Interviewer: We start with a 90-residue minibinder against a DUF3471 domain-containing protein from Actinomycetes. How does it sit on the target?

Target: MDAVDDPQEEPPAALFQRWVHAHEEDYDDVSVYRPTGYAFPPARGRSGVEFRTDGTFVDHPIGRGDAPASVPGFWHAEDDRRITLSFPGTGRPERVVEIVACDAEVLRLRQPG

Starting design: SLSKAERAIKRFFIDTYDKAFIKLEGDGEALYPKKDVDEFLKKNPDISKEEVLKVFARFLEVTLGDYRFIPKGKKKVDGKEYYVFKAIKQ

Predicted complex (target, then binder):
């Protein structure tokens, strides 16, 4: 049919995996993430993020792996590049992040300034 | 990817979470205002009450952790009706 007329409301399929912060690659207002199997340079620990297909979002903080200290939330796609993050019950305002790049090997997210 | 219905229910959950009454000690429960749910259903006739409550139970589990929530009818508190979710510690 017509492949040009309906912008994807869905984020890229590659988004739905566990991501680990590659802070060494950060630039400007862009945070760079790599899959868990990436050959990271040594660090004391690394934060992570996860987008799930059920509409939930999980922040995985730096630290010990024996106690889950995740911060649950929700994501909502505004379009194929913009995602609203919400954290009900925390008092945190919603915020929008922009997907600068997302494929099987890298996720680049722009935070508003 | 989320269905259109699931996106609407998710937004509704997020927007109304502050109105819920949640008690996790003892006989744990979450109470969601029936008025708000009924208004949502009127605006979204293709979505069933059962789907809303099932999705809410899922999102309560995500939000609160350590607990599963099961829809368990209604109750009235101070003249206002609520849909009830029983909290079961996992």
């Amino acid at each position: 049919m017509d492949a040009v007329d309906d912008p994807q409301e869905e984020p890229p399929a590659a988004l739905f995996q566990r991501w680990v912060h590659a802070h060494e690659e950060d630039y400007d207002d862009v945070s760079v993430y790599r899959p868990t199997g990436y050959a990271f340079p040594p660090a004391r620990g690394r934060s992570g993020v996860e987008f799930r297909t059920d509409g939930t979002f999980v922040d995985h903080p730096i630290g010990r792996g024996d106690a889950p200290a995740s911060v649950p939330g929700f994501w909502h796609a505004e379009d194929d590049r913009r995602i609203t993050l919400s954290f009900p019950g925390t008092g945190r305002p919603e915020r929008v992040v922009e997907i600068v790049a997302c494929d099987a090997e890298v996720l680049r997210l722009r935070q508003p300034g | 990817s989320l269905s259109k219905a699931e996106r609407a229910i998710k937004r509704f959950f997020i927007d109304t979470y502050d109105k819920a009454f949640i008690k996790l000690e003892g006989d744990g429960e979450a109470l969601y205002p029936k008025k708000d749910v009924d208004e949502f259903l009127k605006k979204n006739p293709d979505i069933s009450k059962e789907e809303v409550l099932k999705v809410f139970a899922r999102f309560l589990e995500v939000t609160l952790g350590d607990y599963r929530f099961i829809p368990k009818g209604k109750k009235k508190v101070d003249g206002k009706e609520y849909y009830v979710f029983k909290a079961i510690k996992q």

Designer: It has no reliably predicted position there. All structures and outcomes here are computed rather than measured, with each swap's effect inferred from a predicted interface. We compare each design with the best so far, the parent.

Interviewer: What does T63N do in the binder's third helix?

Designer: It underperforms the start in silico. Asparagine replaces a small, branched side chain with a more polar amide, but neither version is placed well enough for contacts to explain the loss.

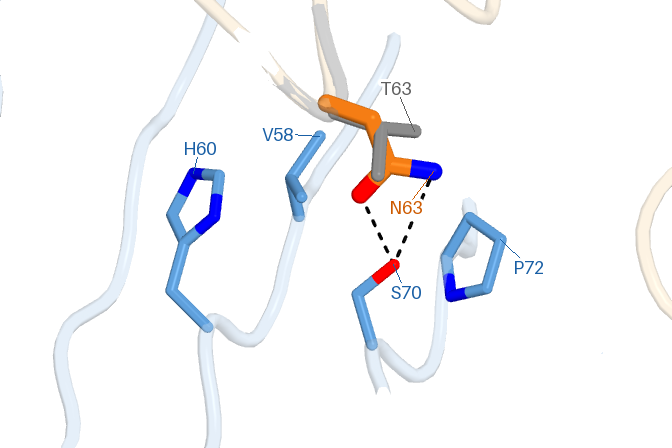
T63N near target Val58, His60, Ser70 and Pro72, with the old binder overlaid on the new pose, the old side chain gray, the new one orange and target residues blue. Only one of the repeated predictions is pictured each time, with dashes for its possible hydrogen bonds; the discussion ignores those that don't recur across predictions.

Interviewer: And K10Y, in the first helix?

Designer: This also underperforms in silico. Trading a flexible, positive lysine for an aromatic ring leaves the binder's placement uncertain, so I can't point to a cause.

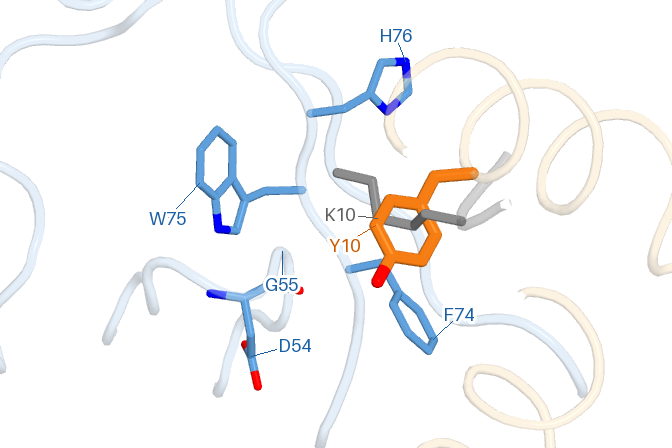
K10Y with target Gly55, Phe74, Trp75 and His76.

Interviewer: What about F59M, in the third helix?

Designer: Methionine underperforms phenylalanine in silico. It keeps the hydrophobic character and gives up the rigid ring, again without a dependable interface to interpret.

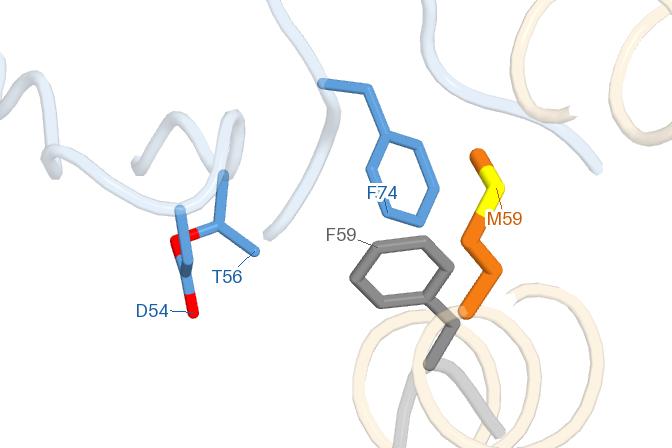
F59M with target Asp54, Thr56 and Phe74.

Interviewer: How does L2T fare, in the binder's N-terminal loop?

Designer: In silico it underperforms, so the start remains the parent. Threonine is smaller and more polar than leucine, but with the docking unresolved, the reason is unclear.

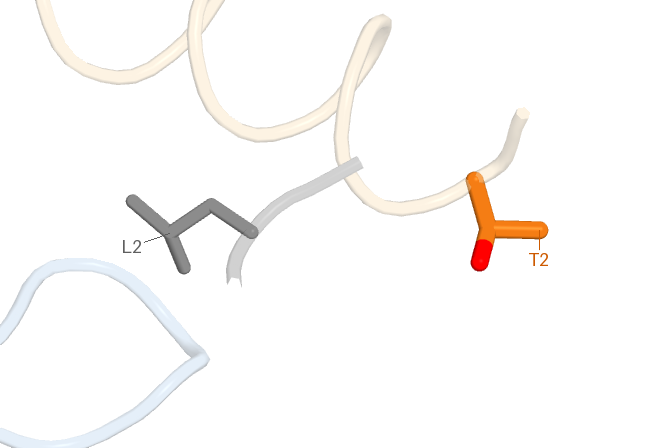
L2T with the old binder overlaid on the new pose and no target residue near enough to draw.

Interviewer: What happens with K10Q?

Designer: It outperforms the start by a wide margin in silico and becomes the parent. The binder now takes a defined position, with its Gln10 lying against target Phe74 and hydrogen bonding to the backbone of target Gly55 and Trp75. Glutamine's neutral amide can both donate and accept hydrogen bonds. That may suit these strand residues better than lysine, which only donates, or the bulkier tyrosine.

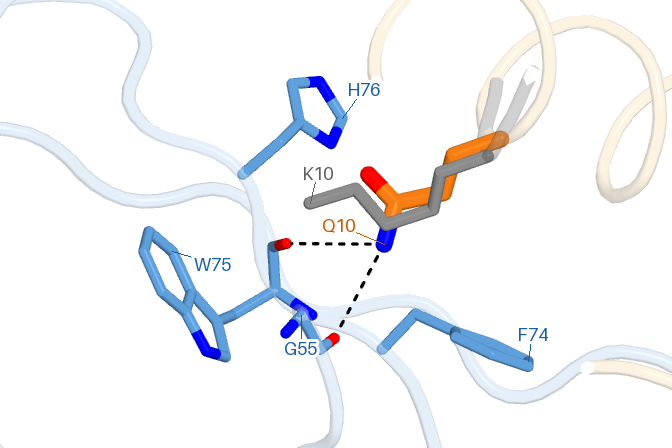
K10Q with target Gly55, Phe74, Trp75 and His76.

Interviewer: On that parent, what does L2M/I14V do?

Designer: The pair comes out about level in silico and isn't kept. Binder Met2 rests on target Asp54 and Gly55 as leucine does, adding a backbone-to-backbone hydrogen bond with Thr53. In the first helix, Val14 retains target Phe74 and Ser86 and adds Pro88. Binder Arg7 gains a salt bridge to target Glu10, while binder Asp15 approaches target Glu94, another negative charge. Gains and costs may cancel.

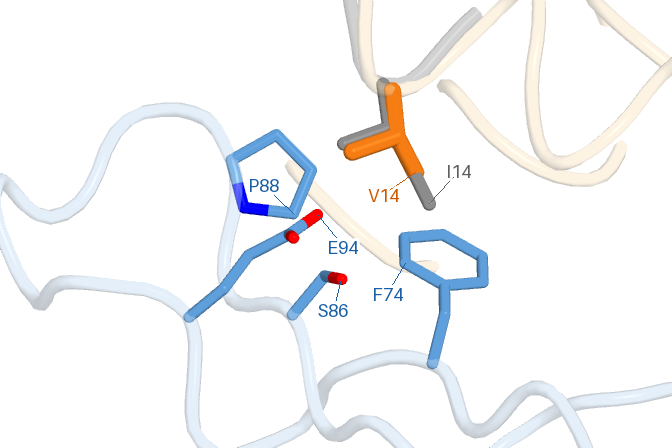
I14V with target Phe74, Ser86, Pro88 and Glu94.

Interviewer: And Q10I/I14V?

Designer: That combination underperforms the parent in silico. Binder Ile10 still touches target Phe74, but its side chain cannot make glutamine's hydrogen bonds. Binder Val14 meets target Ser86 and Pro88 and loses Phe74. Binder Arg11 gains a hydrogen bond to target His76, and binder Asp15 again nears target Glu94. Since valine is tolerated alongside L2M, I suspect the lost amide, though neither swap is tested alone.

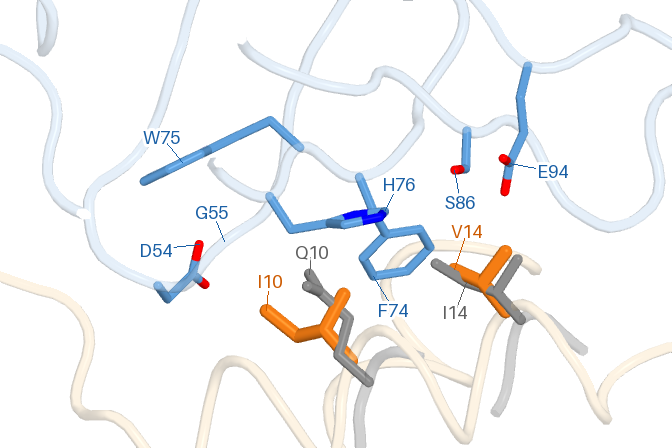
Q10I/I14V with target Gly55, Phe74, Trp75 and Ser86.

Interviewer: What does F59N give?

Designer: It roughly matches the parent in silico, and Phe59 stays. Asparagine contacts target Phe74 as the ring does, so an aromatic residue seems dispensable in this background. Elsewhere, binder Leu2 gains a backbone hydrogen bond with target Thr53, while binder Gln10 loses its bond to target Gly55.

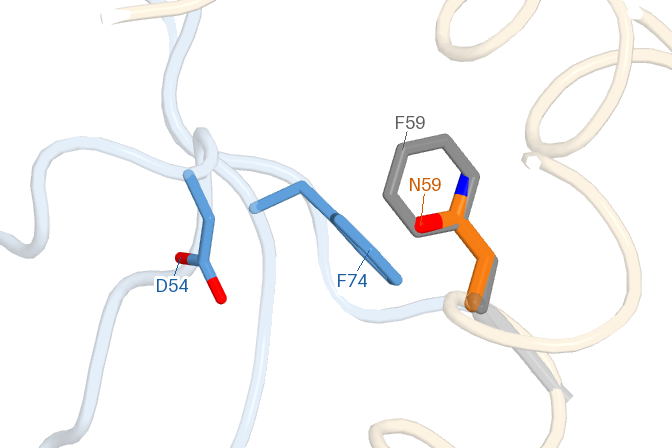
F59N with target Asp54 and Phe74.

Interviewer: How about K4T, early in the first helix?

Designer: There is little change in silico, so we keep lysine. Binder Lys4 lies against target Asp5, whereas threonine finds no lasting partner. The salt bridge from binder Arg7 to target Glu10 appears again. Either it compensates or the lysine contact matters little.

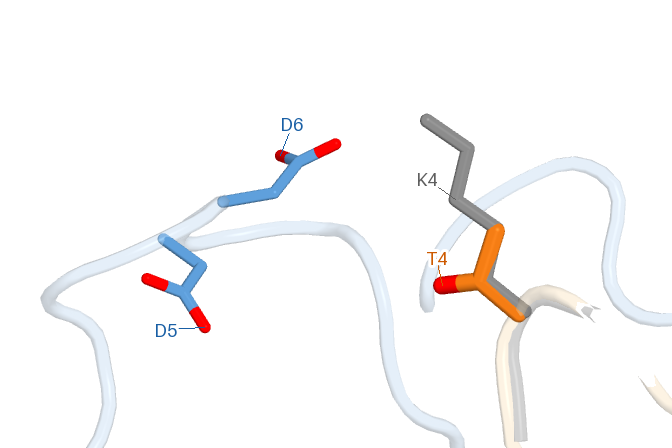
K4T with target Asp5 and Asp6.

Interviewer: And I22V, in the binder's first strand?

Designer: It performs on a par with the parent in silico and isn't carried forward. Neither residue consistently touches the target, which fits the small effect of trimming one carbon.

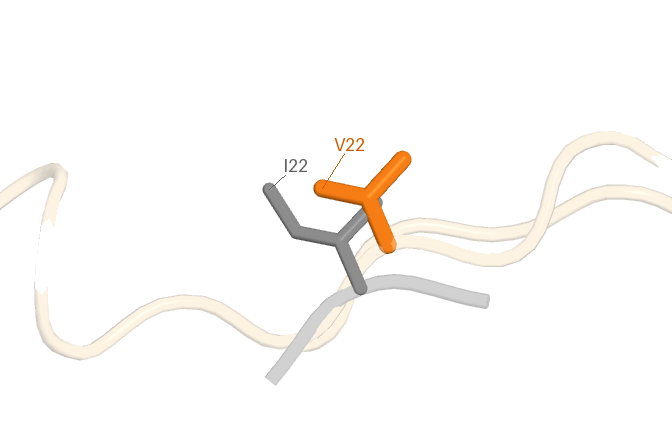
I22V, with no target residue close enough to show.

Interviewer: What about I22V/F59R?

Designer: This design underperforms badly in silico. The parent's Phe59 lies against target Phe74, but the variant no longer docks in any reliable way. Because I22V alone is neutral, arginine is the likely cause. A small neutral amide is tolerated here, so the trouble may be fitting a long, charged side chain beside the target's ring.

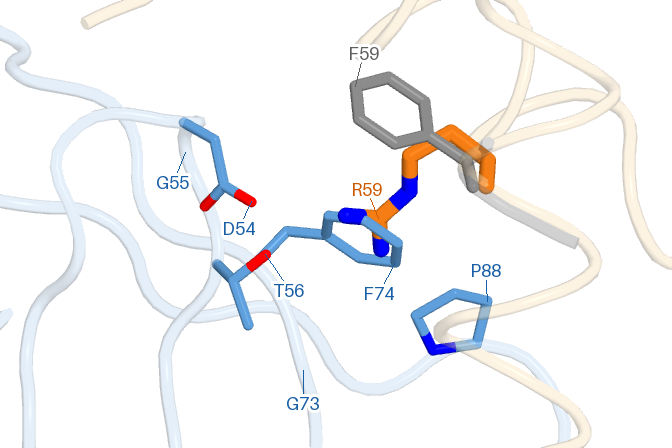
F59R overlaid on the parent's pose, with target Asp54, Thr56, Phe74 and Pro88.

Interviewer: What does T63L do?

Designer: Leucine strongly outperforms threonine in silico, making this the new parent. Binder Thr63 only grazes target Phe74 and Pro88, while Leu63 settles against both, and binder Ile14 now reaches Pro88 too. The larger nonpolar side chain probably covers this hydrophobic patch more fully. That would also fit polar asparagine's failure to help in the starting design.

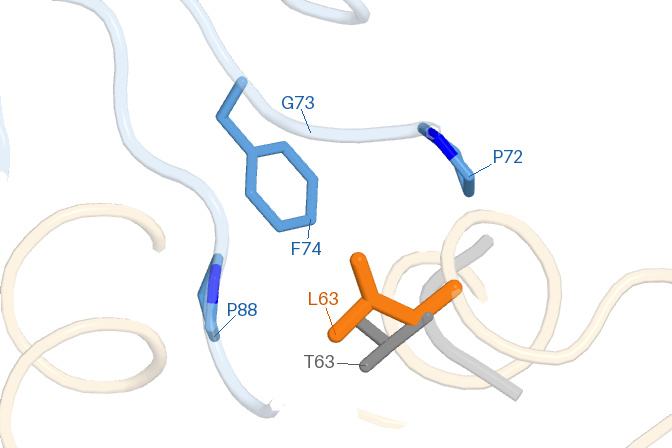
T63L with target Pro72, Gly73, Phe74 and Pro88.

Interviewer: And V55F/F56I, in the same helix?

Designer: Together they outperform the parent in silico, and both are carried forward. Neither position has a persistent target contact before or after. Binder Arg7 comes to rest on target His76, and binder Ile14 leaves target Pro88. Moving the aromatic bulk along by one residue may adjust the binder's own packing, but the contacts don't establish that, and I can't credit either swap separately.

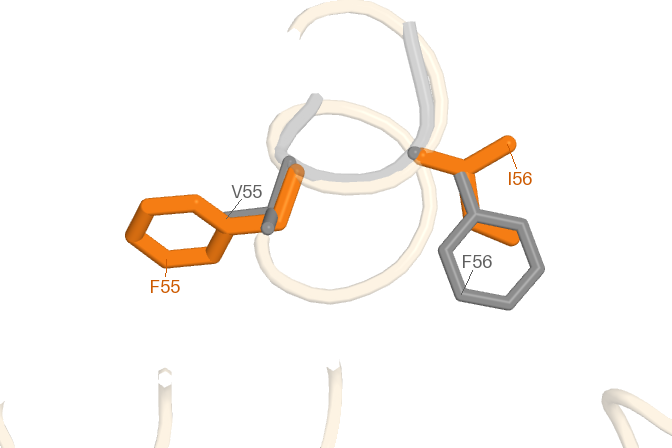
V55F/F56I, with no target residue within drawing range.

Interviewer: How does L2Y/R7Y compare?

Designer: It underperforms that new parent in silico. Binder Tyr2 keeps leucine's contacts with target Asp54 and Gly55. Binder Tyr7 stays against target His76 and even adds a hydrogen bond to it, but binder Val62 loses target Thr56. That loss, or removing arginine's charge opposite an acidic target, might outweigh the new bond. The two swaps can't be disentangled.

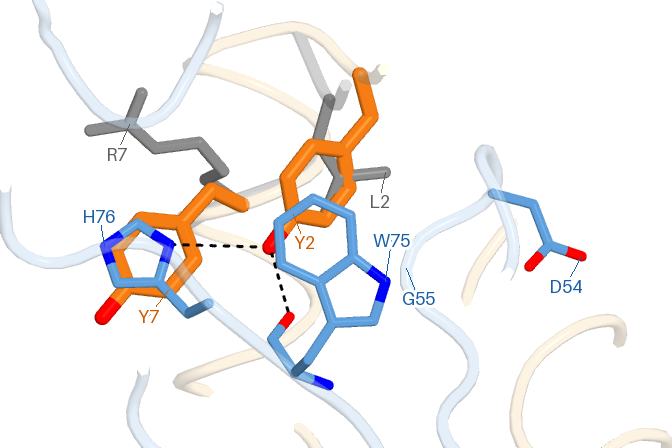
L2Y/R7Y with target Asp54, Gly55, Trp75 and His76.

Interviewer: What happens with I14A?

Designer: In silico, alanine underperforms by a large margin. Binder Ile14 sits against target Phe74 and Ser86, whereas alanine's methyl group loses Phe74 and only brushes Ser86 and Pro88, probably leaving a gap. Binder Asp15 also nears target Glu94. A salt bridge from binder Arg7 to target Glu10 and a hydrogen bond from binder Gln10 to the target's Trp75 backbone appear without rescuing the design.

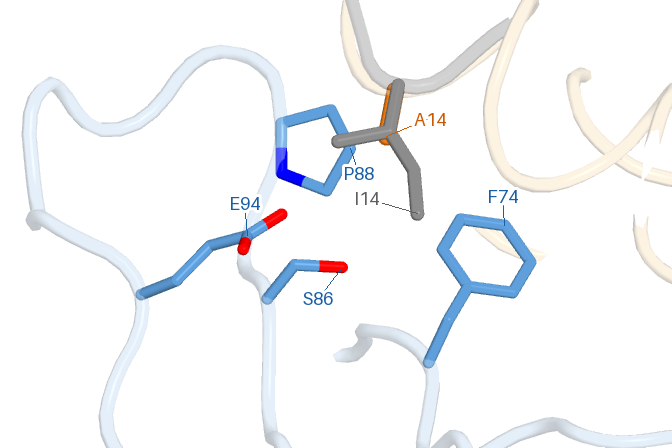
I14A with target Phe74, Ser86, Pro88 and Glu94.

Interviewer: And F59I?

Designer: It heavily underperforms the parent in silico. Ile59 still touches target Phe74, but binder Phe13 and Ile14 both lose that ring, with Phe13 meeting target Pro88 instead. Binder Arg7 also leaves target His76. Isoleucine branches close to the backbone, which may disturb how the helices sit together. Given that asparagine is tolerated in an earlier parent, shape seems to matter more here than hydrophobicity alone.

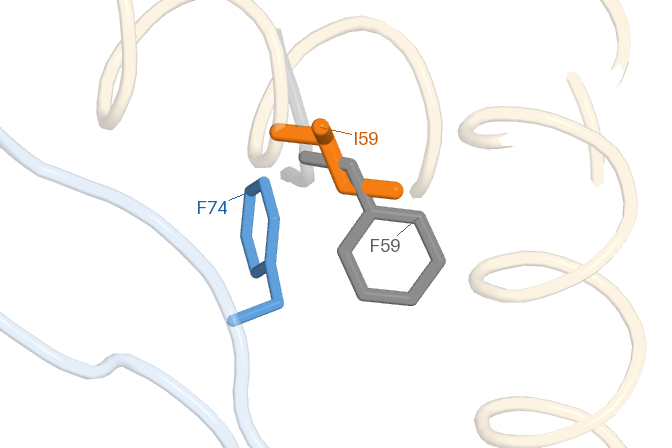
F59I with target Phe74.

Interviewer: What about I14T?

Designer: Threonine underperforms isoleucine in silico, though less severely than alanine. It keeps target Phe74 and Ser86 and adds Pro88, while binder Gln10 regains its bond to the target's Trp75 backbone. The cost may be putting a hydroxyl in a largely nonpolar spot. Binder Asp15 nears target Glu94 as well, although that also occurs in the neutral L2M/I14V design.

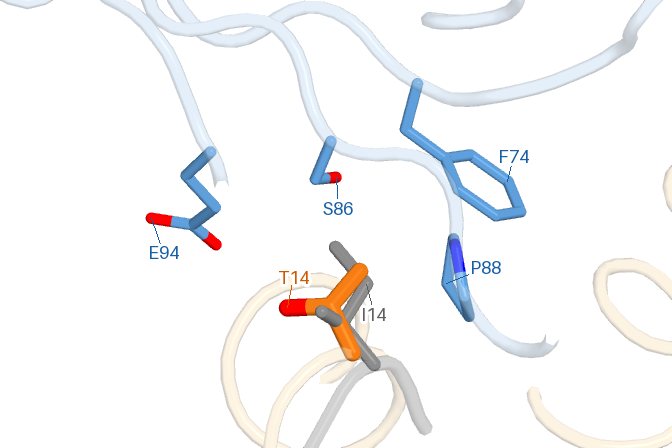
I14T with target Phe74, Ser86, Pro88 and Glu94.

Interviewer: And E6I/I14M, both in the first helix?

Designer: The pair underperforms sharply in silico, so the parent stands. In the parent, binder Glu6 has no regular target partner and Ile14 contacts target Phe74 and Ser86. With both swaps, the binder's placement becomes uncertain. Methionine may fit poorly, or losing glutamate may affect the helix, but there are no trustworthy contacts to decide between them.

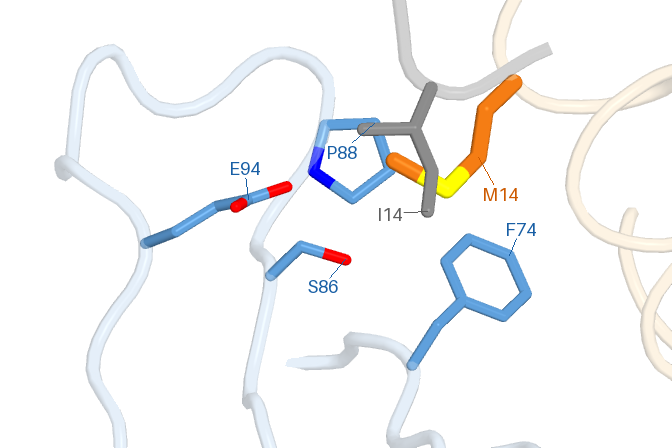
I14M with target Phe74, Ser86, Pro88 and Glu94.

Interviewer: Which design comes out best overall?

Designer: K10Q/V55F/F56I/T63L, which far outperforms the start in silico and has a confidently predicted interface.

Its sequence is: SLSKAERAIQRFFIDTYDKAFIKLEGDGEALYPKKDVDEFLKKNPDISKEEVLKFIARFLEVLLGDYRFIPKGKKKVDGKEYYVFKAIKQ

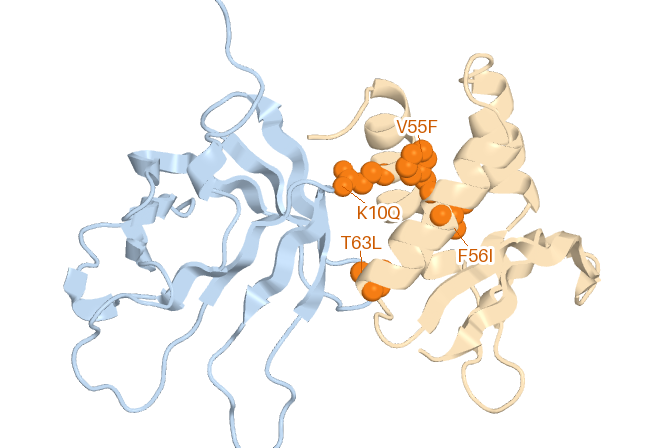
The final complex, with the target pale blue, the binder pale orange and the K10Q/V55F/F56I/T63L side chains as orange spheres.

Interviewer: So what does this target want from a binder?

Designer: The predictions favor close packing around target Phe74, supplied by binder Gln10, Phe13 and Ile14 from the first helix and Phe59, Val62 and Leu63 from the third. Around that center, binder Tyr17 covers target Pro88 and Gly89, binder Arg7 rests on target His76, and binder Arg11 forms a salt bridge with target Glu94. The binder's Ser1 and Leu2 meet the target from Thr53 to Gly55.

At binder position 10, they favor glutamine, although its early hydrogen bonds are absent from the final model, so those may be only part of the reason. Position 14 suits a branched hydrophobic residue such as isoleucine, and position 63 suits leucine, which spans target Phe74 and Pro88. Phenylalanine is the safest choice at 59, with Phe55 and Ile56 kept as a pair away from direct contact.

They disfavor alanine or threonine at 14, arginine or isoleucine at 59, and paired tyrosines at 2 and 7. Extra hydrogen bonds or salt bridges turn up in several designs that underperform, so the predictions favor preserving the fit around target Phe74 before adding polar contacts at its edge.